Biochemist: The target is a nuclear transport factor 2 family protein from Actinomycetes: MDRTSAPADRGKRGDHESVHDVITAHFEAYNSEDPHQLAAVLHEDAVLHSAAGTQLGLSAYLDTYRAMTSTFVDRMTPEEIEVDGDTATVTIVNTLTARADVKDFMGMSLDEGQAMTLNLKGRYTVDGDRIREINLELL

The starting minibinder is: LIVDVEIRDAETDDVLLSPSLDAPDDSPSSVRVKLPKNAFVVFRFRDDADVSAEIERDGDTVTLRVRR

Backbone model:
């Protein structure tokens, strides 16, 4: 007889991912520099709100992502993930390393290889196993 | 060398942006900031007691030069 007392998994039934798992997968996909991986964790009609404006839909979000990753090695490190229902609030360290000289990004000049670090707070709304909405705030 | 940068609105004192920048080690280091209208900038070093610094402004661009 095998062991009989394995703790029950408190997650939703079956193989449904938790909000925390979706958020973790999103940051892994973001840091992969592969827009196909990022697309897999977002709804087609996902919305990103940030200081730079609003991106409506997956295609617009990926266009922004491609522009960023063409300019920078773009790394988002989640330092704290607080889940409440279908939302997660994440404290993010965003490190942007210039691939070539950047004349003006948010008022900063960067030489090739120079890194700029921004602190962000992100609120992520998850629907099923994908993200539907992202609100990013500069700290 | 890490430099904390804080850009503030001169009228409201609101923080507009507060990045950190890595100033390269292999030459005189500089950090360059193009300021929006009615803004000022504050630079802070992270625990490097043996550096000195000079600030230059040319138009809307402020340059921090770090000397060792």

Structural biologist: All structures and binding effects here are computed estimates, still needing experimental confirmation.

Biochemist: True or false: mutating the binder from P to Q at position 19 and D to T at 22 barely changes predicted binding.

Structural biologist: False; it deteriorates sharply, and no reliable complex emerges. In the parent's second strand, P19 rests on target M108 and M116, while D22 hydrogen-bonds to target Q114 and A115. Polar glutamine may suit those methionines poorly.

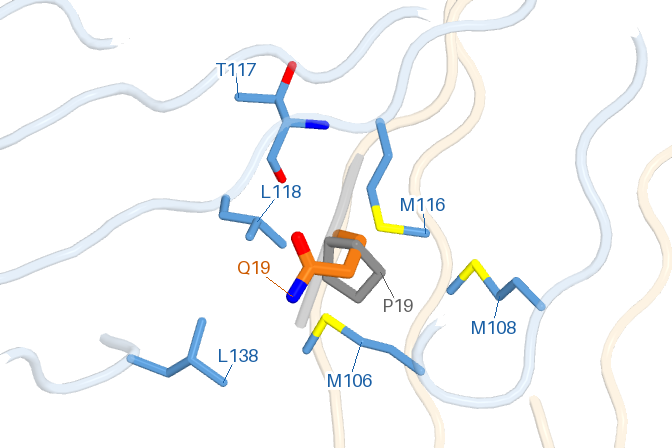
P19Q near target M108 and M116, with the old side chain gray, the new one orange and target residues blue. Dashes in these pictures mark polar contacts in a single prediction; the text follows the consensus of the predictions, so the two can differ.

Biochemist: Is D to Q at 22 with V to G at 33 predicted better, worse or tied?

Structural biologist: Much worse, again without a dependable pose. The parent's V33, in strand three, contacts target M108. Glycine removes that side chain and could loosen the strand, though either mutation may contribute.

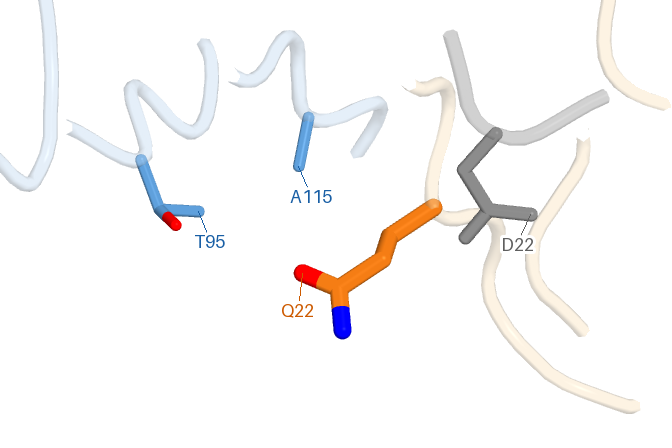
D22Q near target T95 and A115.

Biochemist: Does P to V at 19 with D to T at 22 model as stronger or weaker?

Structural biologist: Neither; about on par, so the parent stays. V19 keeps both target methionines and adds L118, while T22 retains backbone pairing with target A115 but loses the Q114 bond. This implicates glutamine in the first variant's collapse.

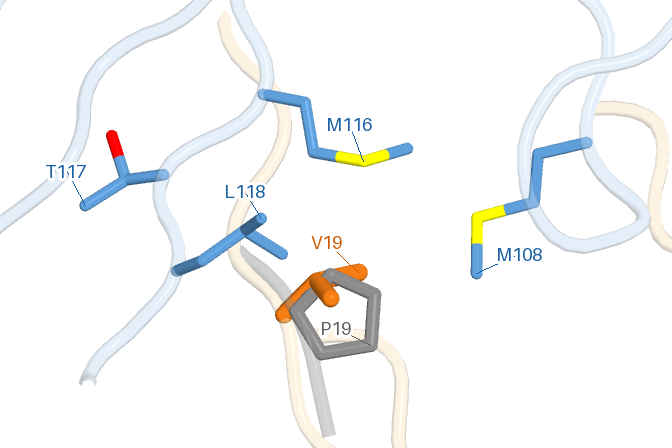
P19V near target M108, M116 and L118.

Biochemist: For tighter binding, is I to P at 7 with L to A at 17 worth synthesizing?

Structural biologist: No, predicted binding is far weaker, with no credible pose. The parent's I7 grazes target M108, and L17 lies against target M106 and L138. Alanine sheds hydrophobic surface, and proline may disrupt the binder's first strand.

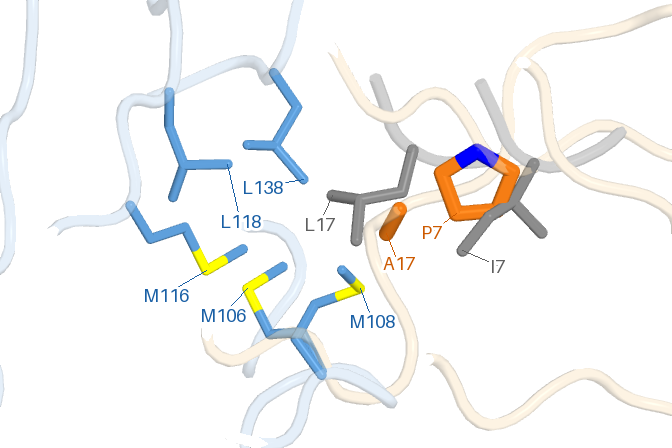
L17A and I7P, overlaid on the parent's pose, near target M106, M108 and L138.

Biochemist: Do L to I at 21 and A to L at 23 leave predicted binding unchanged?

Structural biologist: No, it goes up, making this the new parent. Residue 21 still contacts target M108 and M116, and 23 still only brushes target Q114. The contacts don't explain the gain; perhaps beta-branched isoleucine steadies the strand.

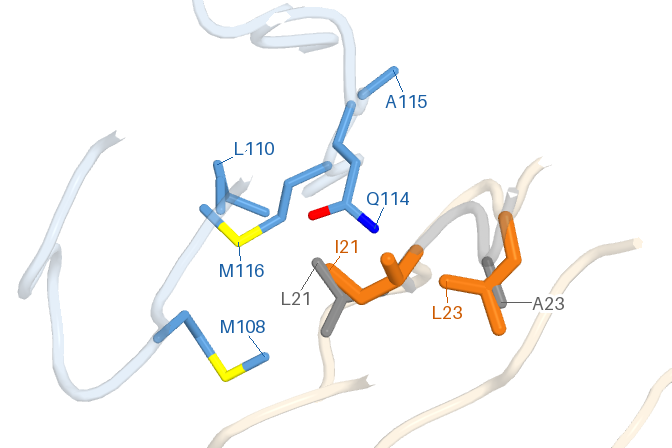
L21I and A23L near target M108, Q114 and M116.

Biochemist: True or false: S to F at 18 with R to K at 32 changes predicted binding very little.

Structural biologist: True, so the parent stands. F18 gives up serine's hydrogen bond to the target's L139 backbone. K32 preserves arginine's packing and backbone pairing with target S109, so neither original side chain seems essential.

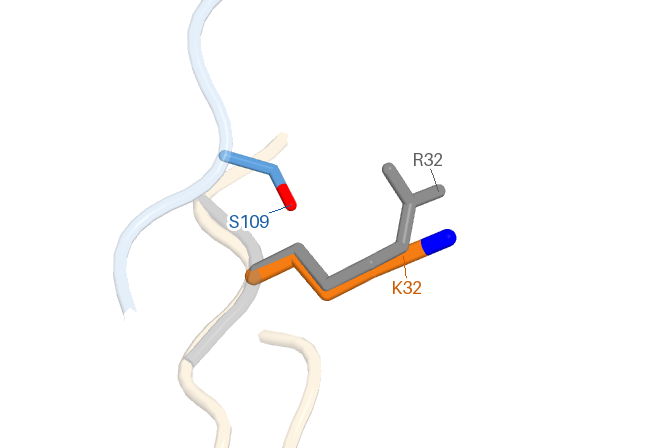
R32K beside target S109.

Biochemist: Better, worse or tie for S to Y at 30 with V to Y at 33?

Structural biologist: Worse, by prediction. Residue 30 still skims target Q114. Y33 keeps target M108, adds G107 and hydrogen-bonds to the M106 backbone, but binder P19 loses M108. The ring may crowd that methionine's surroundings.

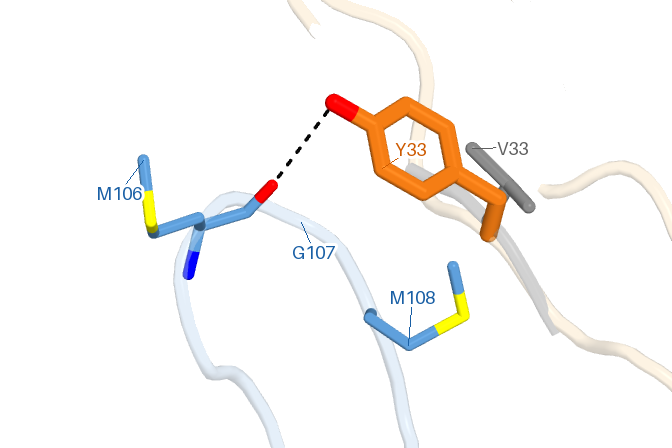
V33Y near target M106, G107 and M108.

Biochemist: Is I to A at 21 with D to E at 22 stronger or weaker?

Structural biologist: Much weaker in the model. E22 maintains backbone pairing with target A115, but A21 hardly reaches target M108 and loses M116. Alanine probably leaves a hydrophobic gap.

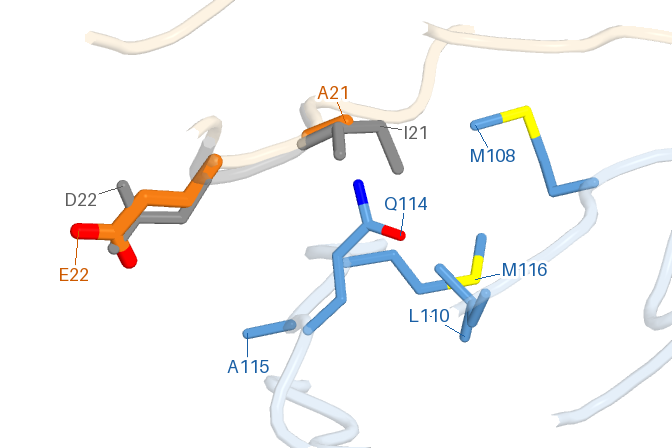
I21A and D22E near target M108, A115 and M116.

Biochemist: Is L to A at 23 with V to S at 31 worth making?

Structural biologist: No, it is expected to bind far worse. Both positions touch the target only lightly, before and after. Binder R32 trades packing on target S109 for a hydrogen bond, and binder P19 loses target M108. Removing two hydrophobic side chains may unsettle the binder's sheet.

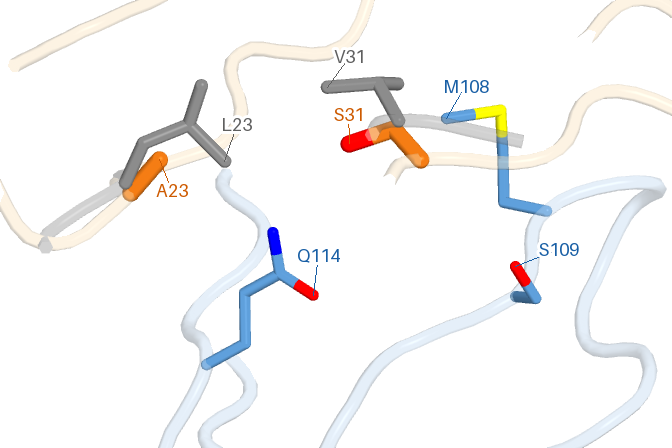
V31S and L23A near target M108, S109 and Q114.

Biochemist: Do L to P at 17 and K to R at 34 leave binding unchanged?

Structural biologist: No, predicted binding goes down, although R34 adds a salt bridge to target D104. P17 keeps target L138 but loses M106, and binder S18 loses its bond to target L139. Proline plausibly distorts this strand.

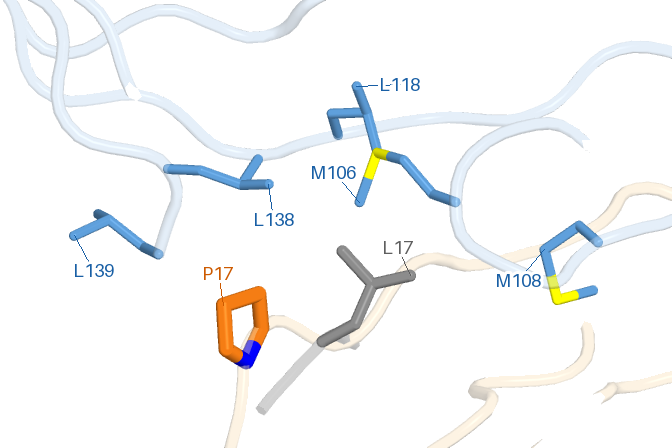
L17P near target M106, L138 and L139.

Biochemist: True or false: L to Y at 17 with S to Y at 20 makes little difference.

Structural biologist: False; modelled binding deteriorates. Y17 adds a hydrogen bond to the target's M106 backbone, and Y20 adds packing on target T117. However, binder S18 and P19 lose target L139 and M108, respectively, suggesting the rings displace their neighbors.

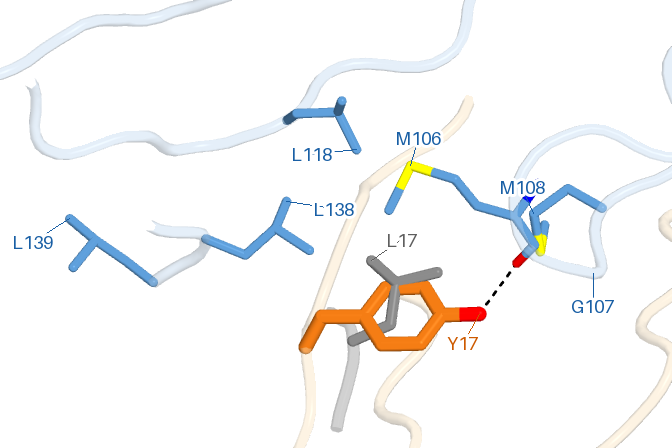
L17Y near target M106, L138 and L139.

Biochemist: How would you tag V to I at 33 with K to R at 34?

Structural biologist: A predicted tie, so neither is kept. Isoleucine contacts target M108 as valine does. R34 keeps backbone pairing with target G107 and again bridges to D104, without evident benefit. That points to proline as the problem in the earlier R34 variant.

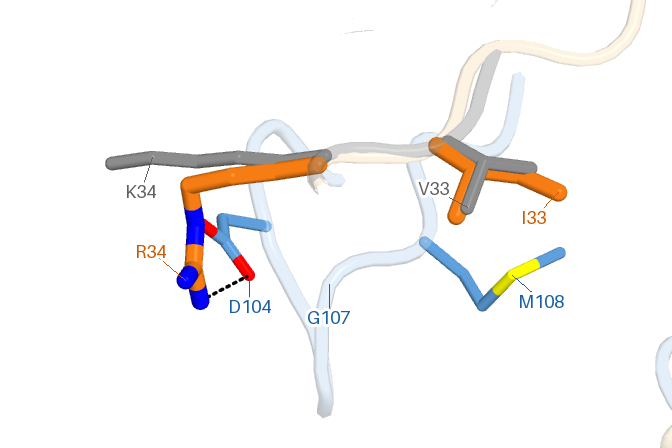
K34R and V33I near target D104, G107 and M108.

Biochemist: Stronger or weaker with L to R at 23 and K to F at 34?

Structural biologist: Weaker, as computed. F34 keeps target G107 and adds D104 and S109, while R23 still barely meets target Q114. Binder S18 loses its bond to target L139. The extra packing isn't enough, and either mutation could be responsible.

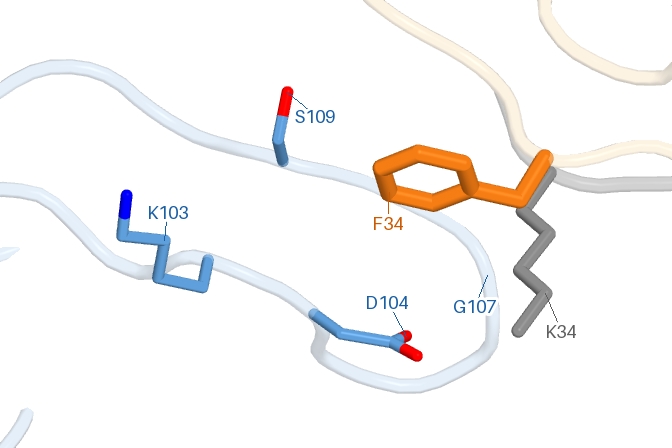
K34F near target D104, G107 and S109.

Biochemist: On the current parent, is P to V at 19 with D to T at 22 worth synthesizing?

Structural biologist: Likely yes; predicted binding improves, and this becomes the parent. V19 exchanges target M108 for L118, and T22 keeps its backbone pairing. Binder I21, L23 and P24 settle onto target L110, Q114 and G113, respectively, although binder L17 and S18 lose target M106 and L139. This pair tied before, so its benefit appears to depend on I21, L23 or both.

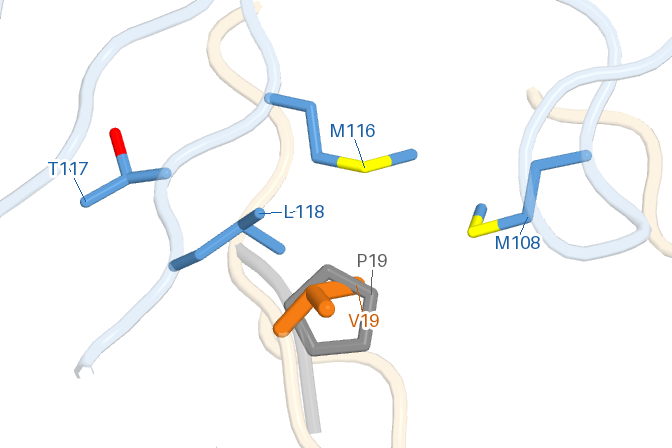
P19V near target M108, M116 and L118.

Biochemist: Do I to F at 21 and V to I at 33 leave binding unchanged?

Structural biologist: No, the prediction drops steeply. F21 retains target M108, L110 and M116, and binder L17 gains target M106 and M108, but binder I33 and V5 largely lose M108. Since I33 is tolerated earlier, phenylalanine's bulk is the likelier cause.

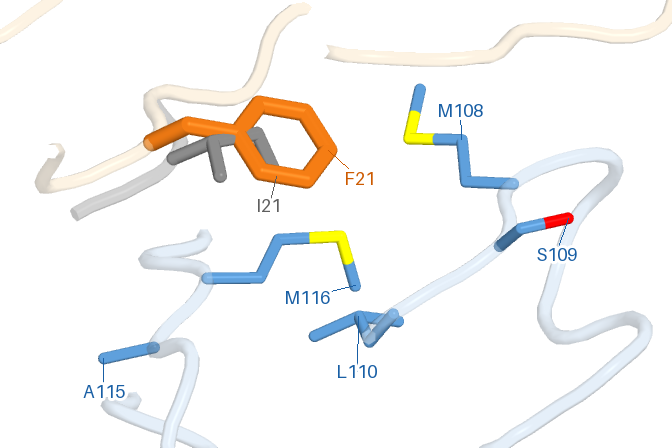
I21F near target M108, L110 and M116.

Biochemist: True or false: V to A at 5 with V to I at 33 has little effect.

Structural biologist: False; predicted binding weakens. I33 holds target M108, but A5, in strand one, no longer reaches it. Binder I21 loses target L110, while binder L17 regains target M106. Shortening residue 5 probably leaves M108 less enclosed.

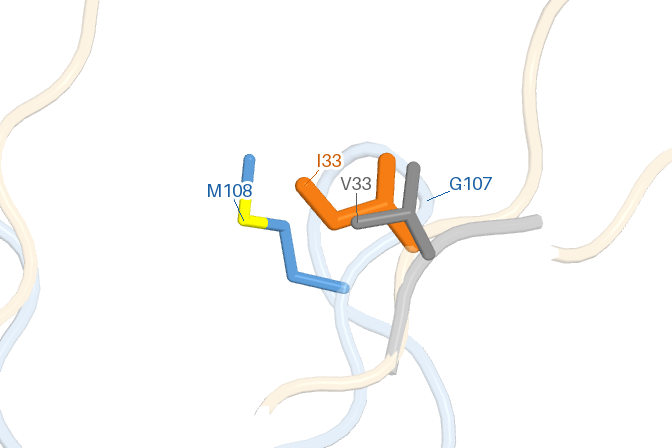
V33I near target G107 and M108.

Biochemist: Better, worse or tie for K to Y at 34 with F to I at 45?

Structural biologist: Better in the prediction, and both are kept. Y34 preserves pairing with target G107, adds packing on D104 and M108, and hydrogen-bonds to the K103 backbone, though binder R32 loses packing on target S109. Residue 45, in strand four, makes no lasting target contact either way. Tyrosine is the plausible contributor, but I45 could act through the fold.

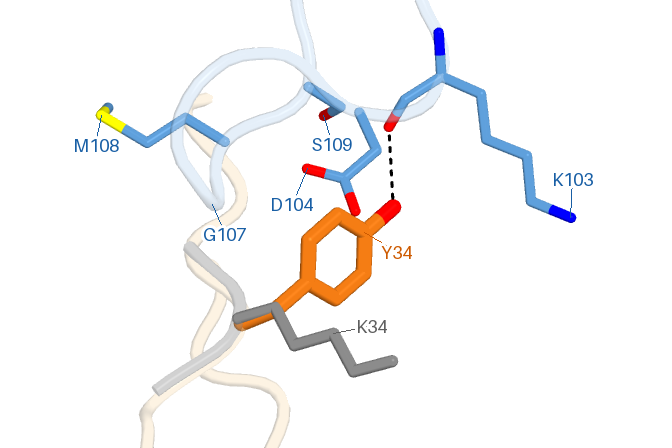
K34Y near target K103, D104, G107 and M108.

Biochemist: Which design is best overall?

Structural biologist: That one, carrying V19, I21, T22, L23, Y34 and I45. It has a confidently modelled interface and far better predicted binding than the start: LIVDVEIRDAETDDVLLSVSITLPDDSPSSVRVYLPKNAFVVFRIRDDADVSAEIERDGDTVTLRVRR

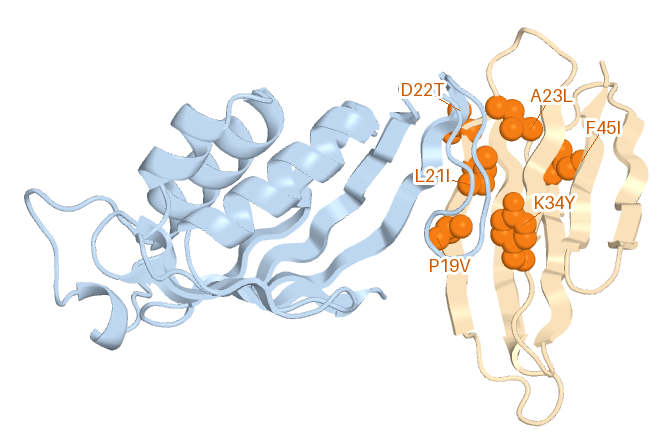
The final complex, with the target pale blue, the binder pale orange and mutated side chains as orange spheres.

Biochemist: What does this target want from a binder?

Structural biologist: The predictions favor two strands anchored by backbone hydrogen bonds: binder 20 and 22 to target T117 and A115, and binder 32 and 34 to target S109 and G107. Between them, medium-sized aliphatic side chains at binder 5, 19, 21 and 33 cover target M108, with 19 and 21 also reaching M116. The favored combination includes leucine at 17 and 23, threonine at 22 and tyrosine at 34, while 32 accepts lysine or arginine.

Though every mutation comes paired, the predictions discourage glutamine at 19, prolines at 7 or 17, shrinking 5, 17, 21, 31 or 33, and aromatic rings at 17, 21 or 33. Extra contacts seem to count for little when the packing around the target's methionines suffers.